# Mutations in a minibinder against UPF0246 protein SAMN02745174_01810

The target is UPF0246 protein SAMN02745174_01810, from Fusobacteriaceae.

Target sequence: MKIIFSPSKGMNKKKINLQLDEKKILFPEKTEKIIKKLQTFSKEEIGNLMKIKGVLLNNTYENILNYSMLESTISIGLYDGVSFSNLELEKYREKEFKYLEKYCRIFSALYGVVTPSTLIKPYRLDMTVKIFEESLYSYWKNSIEKEFYKDEIIINLASGEFSKLLNRKEYKFIDIEFRQIQGENIKNISNEAKKMRGKFLDFLIKNNIDDLNIEKIKLFSQEGYKLNIKLCEDDKYFFTKNI

Starting binder sequence: MDYEKAKAQLSPEMIEVIMSAMARYYADNDDDAVLEALEKLKAAGAAGAFAGEGEEPDYEDLIDDLDFFYTLKKRLQ

Predicted starting complex, target first:
């Protein structure tokens, strides 16, 4: 079993009250090729490629130019988007971090796939950015799948942008989806989904979910969300909230 | 994304682009079909169909919106 998770664009180093066993990125040559390619672009070209401007563009460009000198931080302690901020990292102890390292895999357009204790540097790169003749999906696909076993259960908490890095036919996917119901309308509110992916990962950690007790995920009930059996399919579990 | 809003705002041609791309993704792991559908949606200025009322489209989640639209449209047929 693995749990797949999206990266975040928001990155701020967080304090973790434990010394973790830090890991190196898995594909340093592939990461270097991306960085070298990005370094061939002007600041204006980066702004156009990534649809960014102002302070965000300045910071992104500086991180590209100075990549080799940037400080490394464990991935779970650097990503700070809505999903990550809904983890209780400050309360986690060795048991929770061991669970995360064993089961959680975070995708990245720059690194391919990382574990929570993998040392990474601040960056901004989406899977849909065109920097090579081939797509970043084509670039990463074979390398990333080395970290997964054929027919392995995949608890999918990643966005579609990142979950497409895996060939679904090679695995037993369980998509975890969060939707809001208003009358007969079924909605997808982006910020709610990101929040609930983080809360669901926290639930998996606290309940020590594995292959043997995976049915317990159906019991998730937080923030007014609960399993909606009518919407569920074999590979898609919908948790819904009435609004 | 509001399914009924998106269904009402998308042209029949754009709906077929989305449904075809997602079907090829699920059948054949065709990532390029999904990327092509994204580009067509953006070029047509149709991404607003997936935004909330009065909101700008969220391009970060557009793949999820395509997938959810596909899933609901298949289920309701």
């Amino acid at each position: 079993m693995k749990i797949i998770f999206s990266p975040s664009k928001g990155m701020n180093k967080k304090k973790i009250n434990l010394q973790l066993d830090e890991k190196k990125i898995l594909f340093p040559e592939k990461t270097e090729k991306i960085i070298k390619k990005l370094q061939t672009f002007s600041k204006e070209e980066i702004g156009n490629l990534m649809k960014i401007k102002g302070v965000l563009l300045n910071n992104t460009y500086e991180n590209i130019l100075n990549y080799s000198m940037l400080e490394s931080t464990i991935s779970i302690g650097l990503y700070d988007g809505v999903s990550f901020s809904n983890l209780e990292l400050e309360k986690y102890r060795e048991k929770e971090f061991k669970y995360l390292e064993k089961y959680c895999r975070i995708f990245s357009a720059l690194y391919g796939v990382v574990t929570p204790s993998t040392l990474i540097k601040p960056y901004r790169l989406d899977m849909t950015v065109k920097i090579f003749e081939e797509s970043l999906y084509s670039y990463w696909k074979n390398s990333i799948e080395k970290e997964f076993y054929k027919d392995e259960i995949i608890i999918n908490l990643a966005s579609g942008e990142f979950s497409k890095l895996l060939n679904r036919k090679e695995y037993k996917f369980i998509d975890i989806e969060f939707r809001q119901i208003q009358g007969e309308n079924i909605k997808n509110i982006s910020n709610e989904a990101k929040k609930m992916r983080g809360k669901f990962l926290d639930f998996l950690i606290k309940n020590n979910i594995d292959d043997l007790n995976i049915e317990k995920i159906k019991l998730f009930s937080q923030e007014g969300y609960k399993l909606n059996i009518k919407l569920c399919e074999d590979d898609k579990y919908f948790f819904t909230k009435n609004i | 994304m509001d399914y009924e809003k998106a269904k009402a705002q998308l042209s029949p041609e754009m709906i077929e682009v989305i449904m075809s791309a997602m079907a090829r993704y699920y059948a054949d792991n065709d990532d390029d079909a999904v990327l092509e559908a994204l580009e067509k949606l953006k070029a047509a200025g149709a991404a607003g169909a997936f935004a909330g009322e009065g909101e700008e489209p969220d391009y970060e989640d557009l793949i999820d919106d395509l997938d959810f639209f596909y899933t609901l449209k298949k289920r309701l047929q």

All structures and binding outcomes here are computed predictions, not measurements.

## Trial 1: Tyr25→Phe

If the starting binder, the current lead, carried Tyr25→Phe, would its predicted binding get stronger?

Result: No, it would stay about the same. Either ring rests against target Lys164 and Arg168, so the hydroxyl appears dispensable.

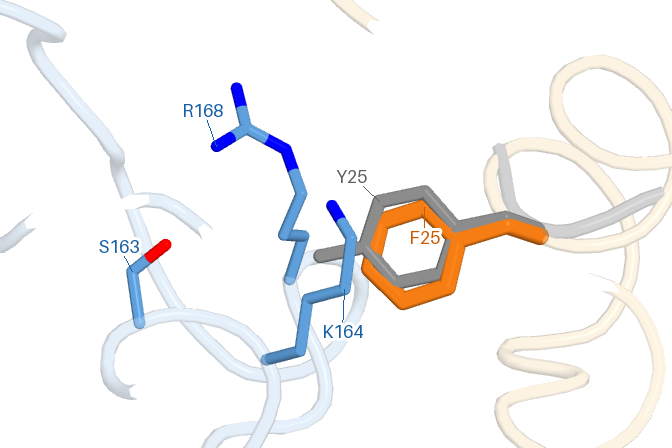
Tyr25→Phe, with the old side chain gray, the new one orange, and target Ser163, Lys164 and Arg168 blue. These views use one predicted model apiece and draw its polar contacts as dashes; the description keeps to bonds found in a majority of the models.

## Trial 2: Phe68→Met

Would Phe68→Met leave the binder binding any differently from the current lead?

Result: No, essentially no differently in the prediction. Methionine reaches the same target residues, Arg179, Ile186, Lys187 and Asn188, suggesting that a flexible hydrophobic chain can replace the ring.

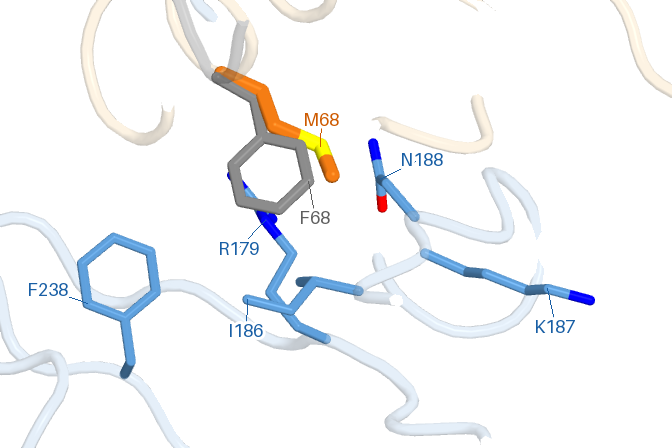
Phe68→Met beside target Arg179, Ile186, Lys187 and Asn188.

## Trial 3: Leu35→Phe

Put plainly, does Leu35→Phe help or harm predicted binding?

Result: It harms. Both side chains meet target Tyr137, but binder Asp31 stops resting against that tyrosine. The bulkier ring may crowd this patch.

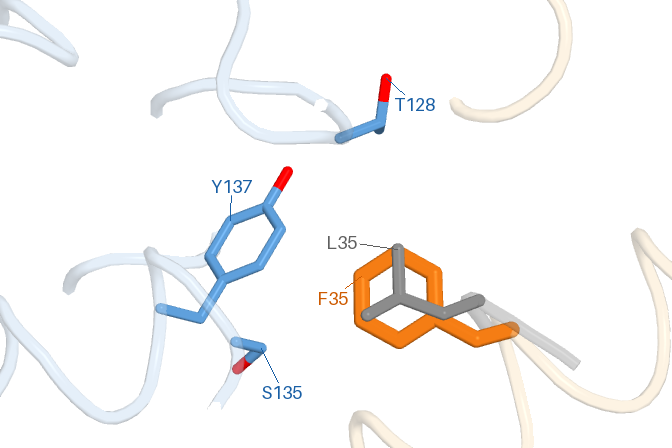
Leu35→Phe near target Thr128, Ser135 and Tyr137.

## Trial 4: Ala27→Glu and Asn29→Leu

Is the variant with Ala27→Glu and Asn29→Leu predicted to bind more tightly or more loosely than the current lead?

Result: Far more loosely. In the lead, binder Ala27 hydrogen-bonds through its backbone to target Lys169, and binder Asn29 touches target Asn167. The variant cannot be placed reliably, so neither mutation can be singled out.

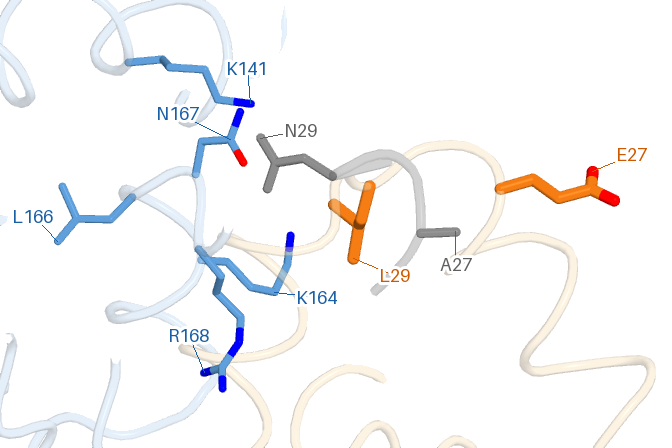
Ala27→Glu and Asn29→Leu, overlaid on the lead's pose, near target Lys164, Asn167 and Arg168.

## Trial 5: Asp58→Asn

If the binder carried Asp58→Asn, would its modelled binding strengthen?

Result: No, it would hardly change. Charged or neutral, this loop residue only grazes target Ser190.

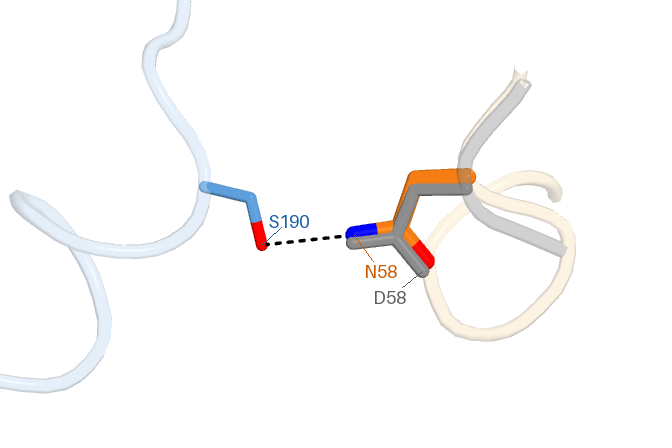
Asp58→Asn beside target Ser190.

## Trial 6: Tyr3→Lys

Would Tyr3→Lys make the binder hold the target any differently?

Result: Yes, far more weakly in the prediction, with no dependable bound arrangement. Binder Tyr3 only brushes target Ile186, so its contacts do not explain the loss. The ring might help position the binder's first helix.

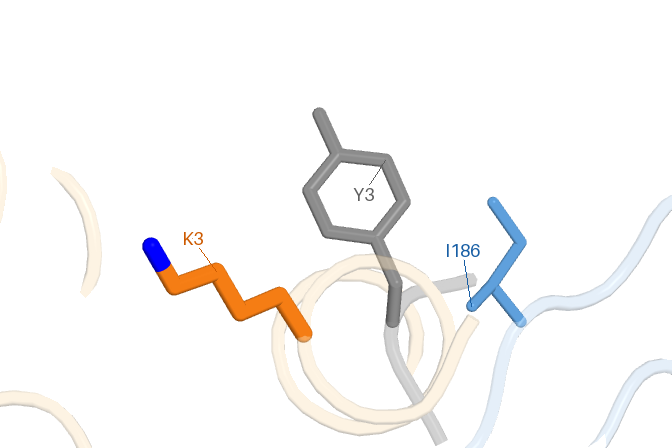
Tyr3→Lys, overlaid on the lead's pose, beside target Ile186.

## Trial 7: Asp32→Tyr and Ile63→Val

Do Asp32→Tyr and Ile63→Val together help or harm expected binding?

Result: They harm. Tyrosine makes fuller contact with target Ser135 than aspartate does, while valine keeps isoleucine's contacts with target Gly160, Glu161 and Lys164. The shorter valine may fit less snugly, but the contacts leave the cause open.

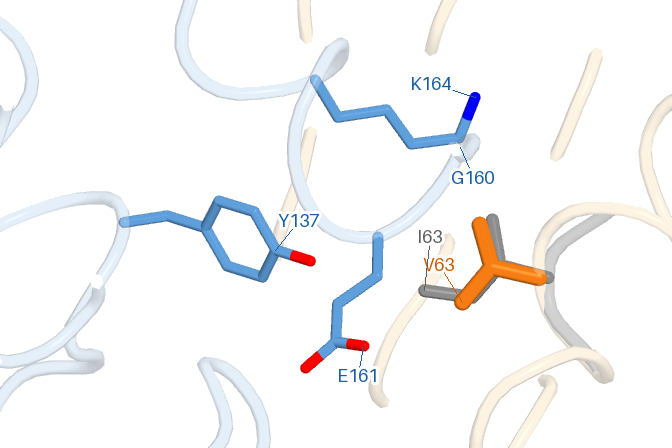
Ile63→Val near target Gly160, Glu161 and Lys164.

## Trial 8: Leu41→Val and Tyr59→Asp

With Leu41→Val and Tyr59→Asp, is predicted binding tighter or looser than the current lead's?

Result: Far tighter, and this variant becomes the current lead. Binder position 41 has no stable target contact before or after. Tyr59 has none either, but Asp59 touches and hydrogen-bonds to target Thr128.

Binder Leu35 and Leu38 also reach that threonine, and binder Asp32 gains a hydrogen bond to target Ser135. A small polar residue may let both helices settle closer, though this trial cannot separate the two mutations.

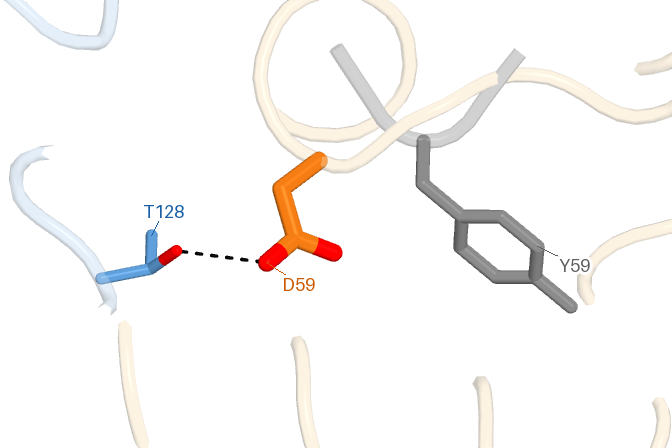
Tyr59→Asp beside target Thr128.

## Trial 9: Glu60→Arg

If the new lead carried Glu60→Arg, would its predicted binding get stronger?

Result: No, it would weaken sharply. Glutamate hydrogen-bonds to target Ser159 and forms a salt bridge with target Lys194. Arginine loses both and brings positive charge close to target Lys9. New salt bridges to target Asp126 and Glu161 apparently cannot compensate.

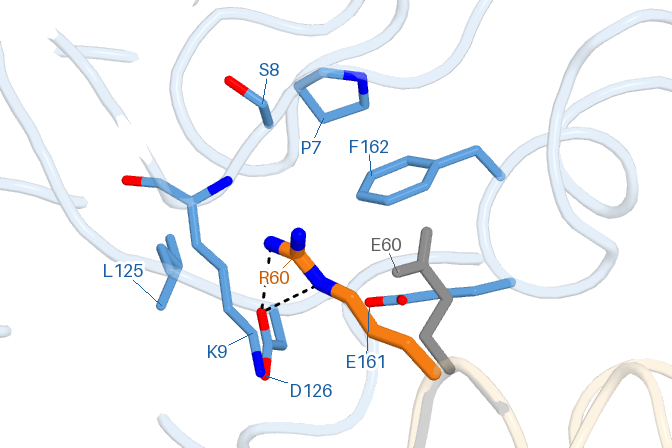
Glu60→Arg among target Lys9, Asp126 and Glu161.

## Trial 10: Glu4→Ser and Asp61→Gln

Would Glu4→Ser and Asp61→Gln make any difference to modelled binding?

Result: Essentially none. Serine hydrogen-bonds to target Asn185, which glutamate only skims. Glutamine keeps the hydrogen bond to target Ser190 but gives up a salt bridge with target Lys194. The effects could be small, or could cancel.

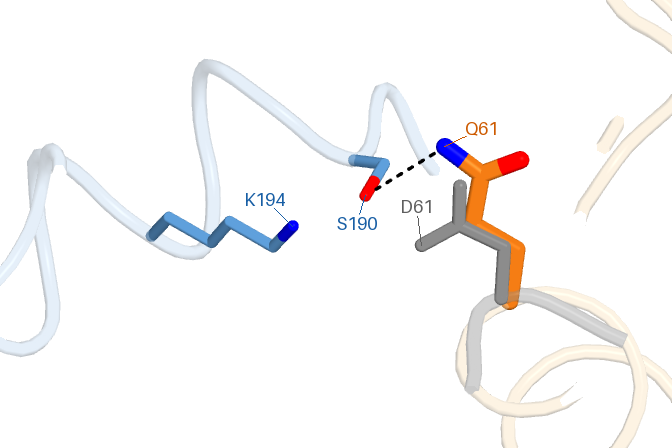
Asp61→Gln beside target Ser190 and Lys194.

## Trial 11: Asp59→Met

Does Asp59→Met help or harm predicted binding?

Result: It harms greatly. Methionine loses the hydrogen bond to target Thr128 and finds no lasting contact. Binder Asp32, Asp58 and Glu60 also lose polar links to target Ser135, Lys9 and Ser159, respectively. With binder Val41 unchanged, this isolates the aspartate, which seems to support a wider network.

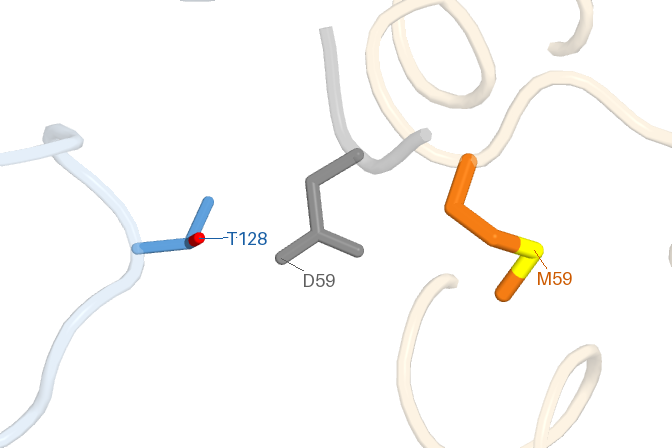
Asp59→Met beside target Thr128.

## Trial 12: Asp61→Gln

Is a variant with only Asp61→Gln expected to bind more tightly or more loosely than the current lead?

Result: Neither; it is predicted to bind about as well. Again the hydrogen bond to target Ser190 survives and the salt bridge to target Lys194 goes, so the charge appears unnecessary even without binder Ser4.

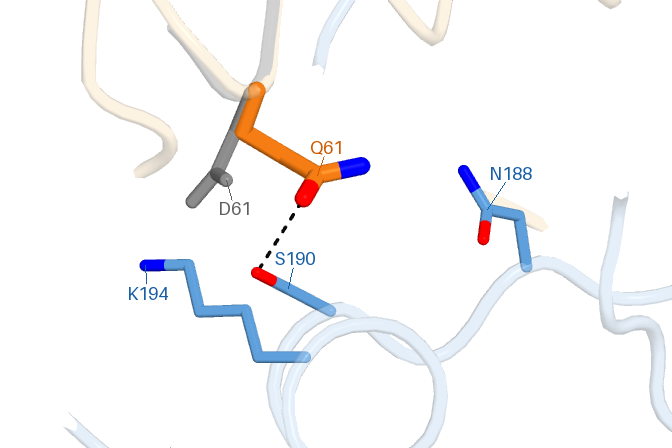
Asp61→Gln near target Asn188, Ser190 and Lys194.

## Trial 13: Ala27→Ile and Arg75→Glu

If the binder carried Ala27→Ile and Arg75→Glu, would its computed binding strengthen?

Result: No, it would weaken instead. Isoleucine preserves the backbone hydrogen bond to target Lys169. Arginine bonds to the backbone of target Lys230 and Leu231 and pairs with target Glu233; glutamate loses these links and sets acid beside acid. Repulsion is a plausible cause, although neither mutation is tested alone.

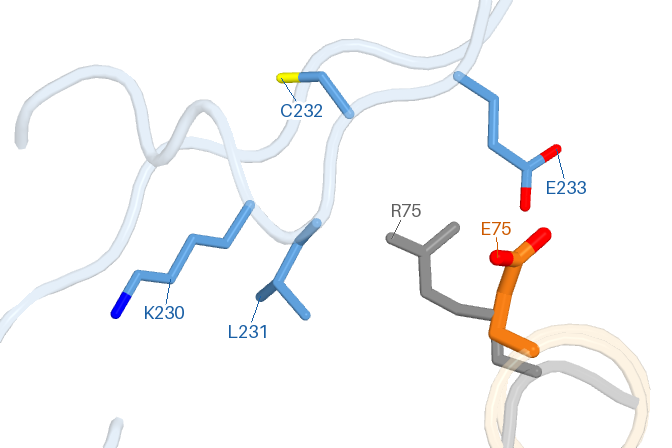
Arg75→Glu near target Lys230, Leu231 and Glu233.

## Trial 14: Leu35→Gln and Asp58→Pro

Would Leu35→Gln and Asp58→Pro leave the binder binding any differently?

Result: Yes, much more weakly, as modelled. Leucine lies against target Thr128 and Tyr137, whereas polar glutamine scarcely reaches the threonine. Proline removes the current lead's salt bridge to target Lys9 and may reshape the loop. Either change could be responsible.

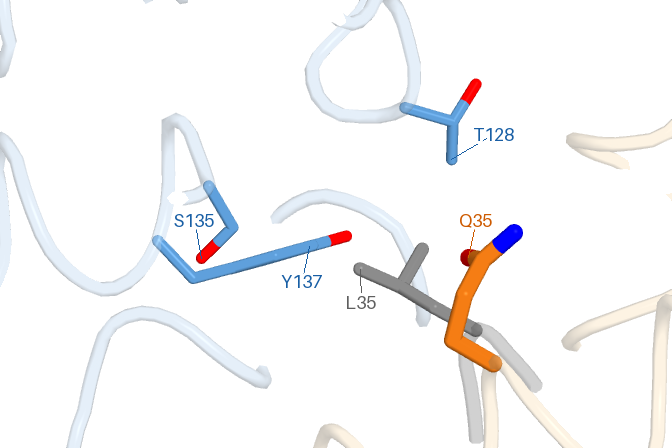
Leu35→Gln near target Thr128, Ser135 and Tyr137.

## Trial 15: Leu38→Ser and Asp59→Leu

Do Leu38→Ser and Asp59→Leu help or harm predicted binding?

Result: They harm. Serine loses contact with target Thr128, and the new leucine touches it without a hydrogen bond. Binder Glu60 also parts from target Ser159 and Lys194. This fits a preference for aspartate at binder position 59, though the serine may contribute.

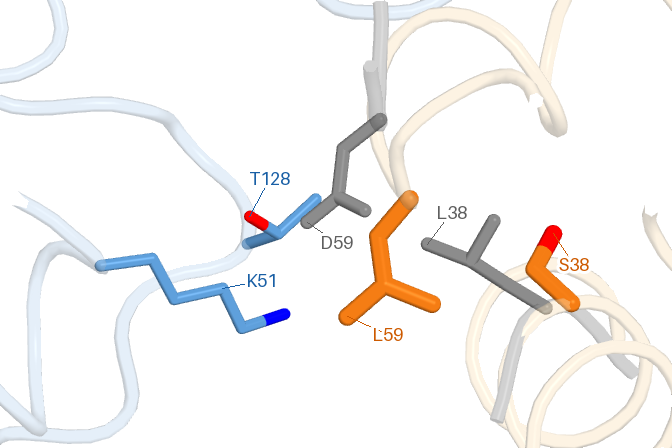
Leu38→Ser and Asp59→Leu near target Lys51 and Thr128.

## Trial 16: Ala27→Ser

Is the Ala27→Ser variant predicted to bind more tightly or more loosely than the current lead?

Result: Neither; it fares about as well. The hydrogen bond to target Lys169 comes from the binder's backbone and persists, which probably explains the tolerance.

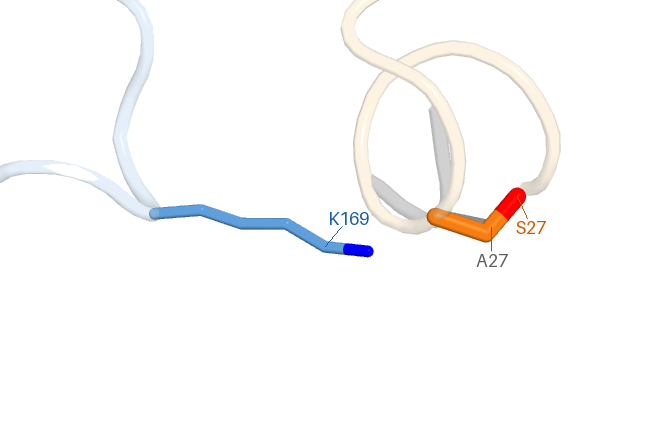
Ala27→Ser beside target Lys169.

## Trial 17: Asp31→Pro

If the binder carried Asp31→Pro, would its predicted binding get stronger?

Result: Yes, and this variant becomes the current lead. Aspartate touches target Tyr137 and Lys164; proline keeps only the tyrosine. Binder Asp67 now forms a salt bridge with that lysine and no longer sits close to negatively charged target Glu177. Proline may free the lysine for this pairing, or stiffen the beginning of the binder's third helix.

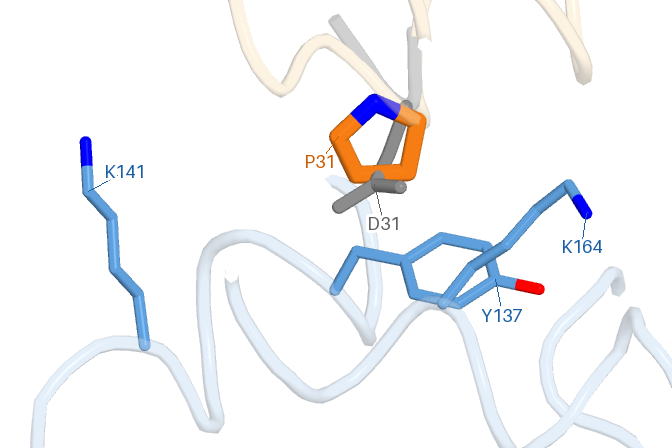
Asp31→Pro near target Tyr137, Lys141 and Lys164.

## What this target wants from a binder

The best design carries Asp31→Pro, Leu41→Val and Tyr59→Asp, and is predicted to bind far better than the start.

Final binder sequence: MDYEKAKAQLSPEMIEVIMSAMARYYADNDPDAVLEALEKVKAAGAAGAFAGEGEEPDDEDLIDDLDFFYTLKKRLQ

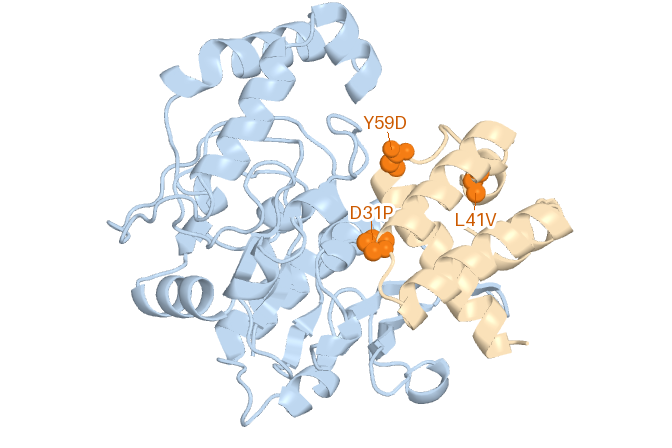
The final complex, with the target pale blue, the binder pale orange and side chains that differ from the start as orange spheres.

The predictions favor acidic residues early in the binder's fifth helix: Asp59 to hydrogen-bond with target Thr128, and Glu60 to engage target Ser159 and Lys194. On the third helix, they favor Pro31 and Leu35 against target Tyr137. They also favor keeping binder Tyr3, for less clear reasons. Evidence for binder Asn29, Asp32, Leu38, Val41, Ile63 and Arg75 comes only from paired mutations.

Other binder positions appear more forgiving: 25 takes tyrosine or phenylalanine, 27 alanine or serine, 61 aspartate or glutamine, and 68 phenylalanine or methionine.

The predictions disfavor a hydrophobic side chain at binder position 59, arginine at 60, lysine at 3 and phenylalanine at 35. Less certainly, they argue against a polar residue at 35, proline at 58 and an acid facing target Glu233.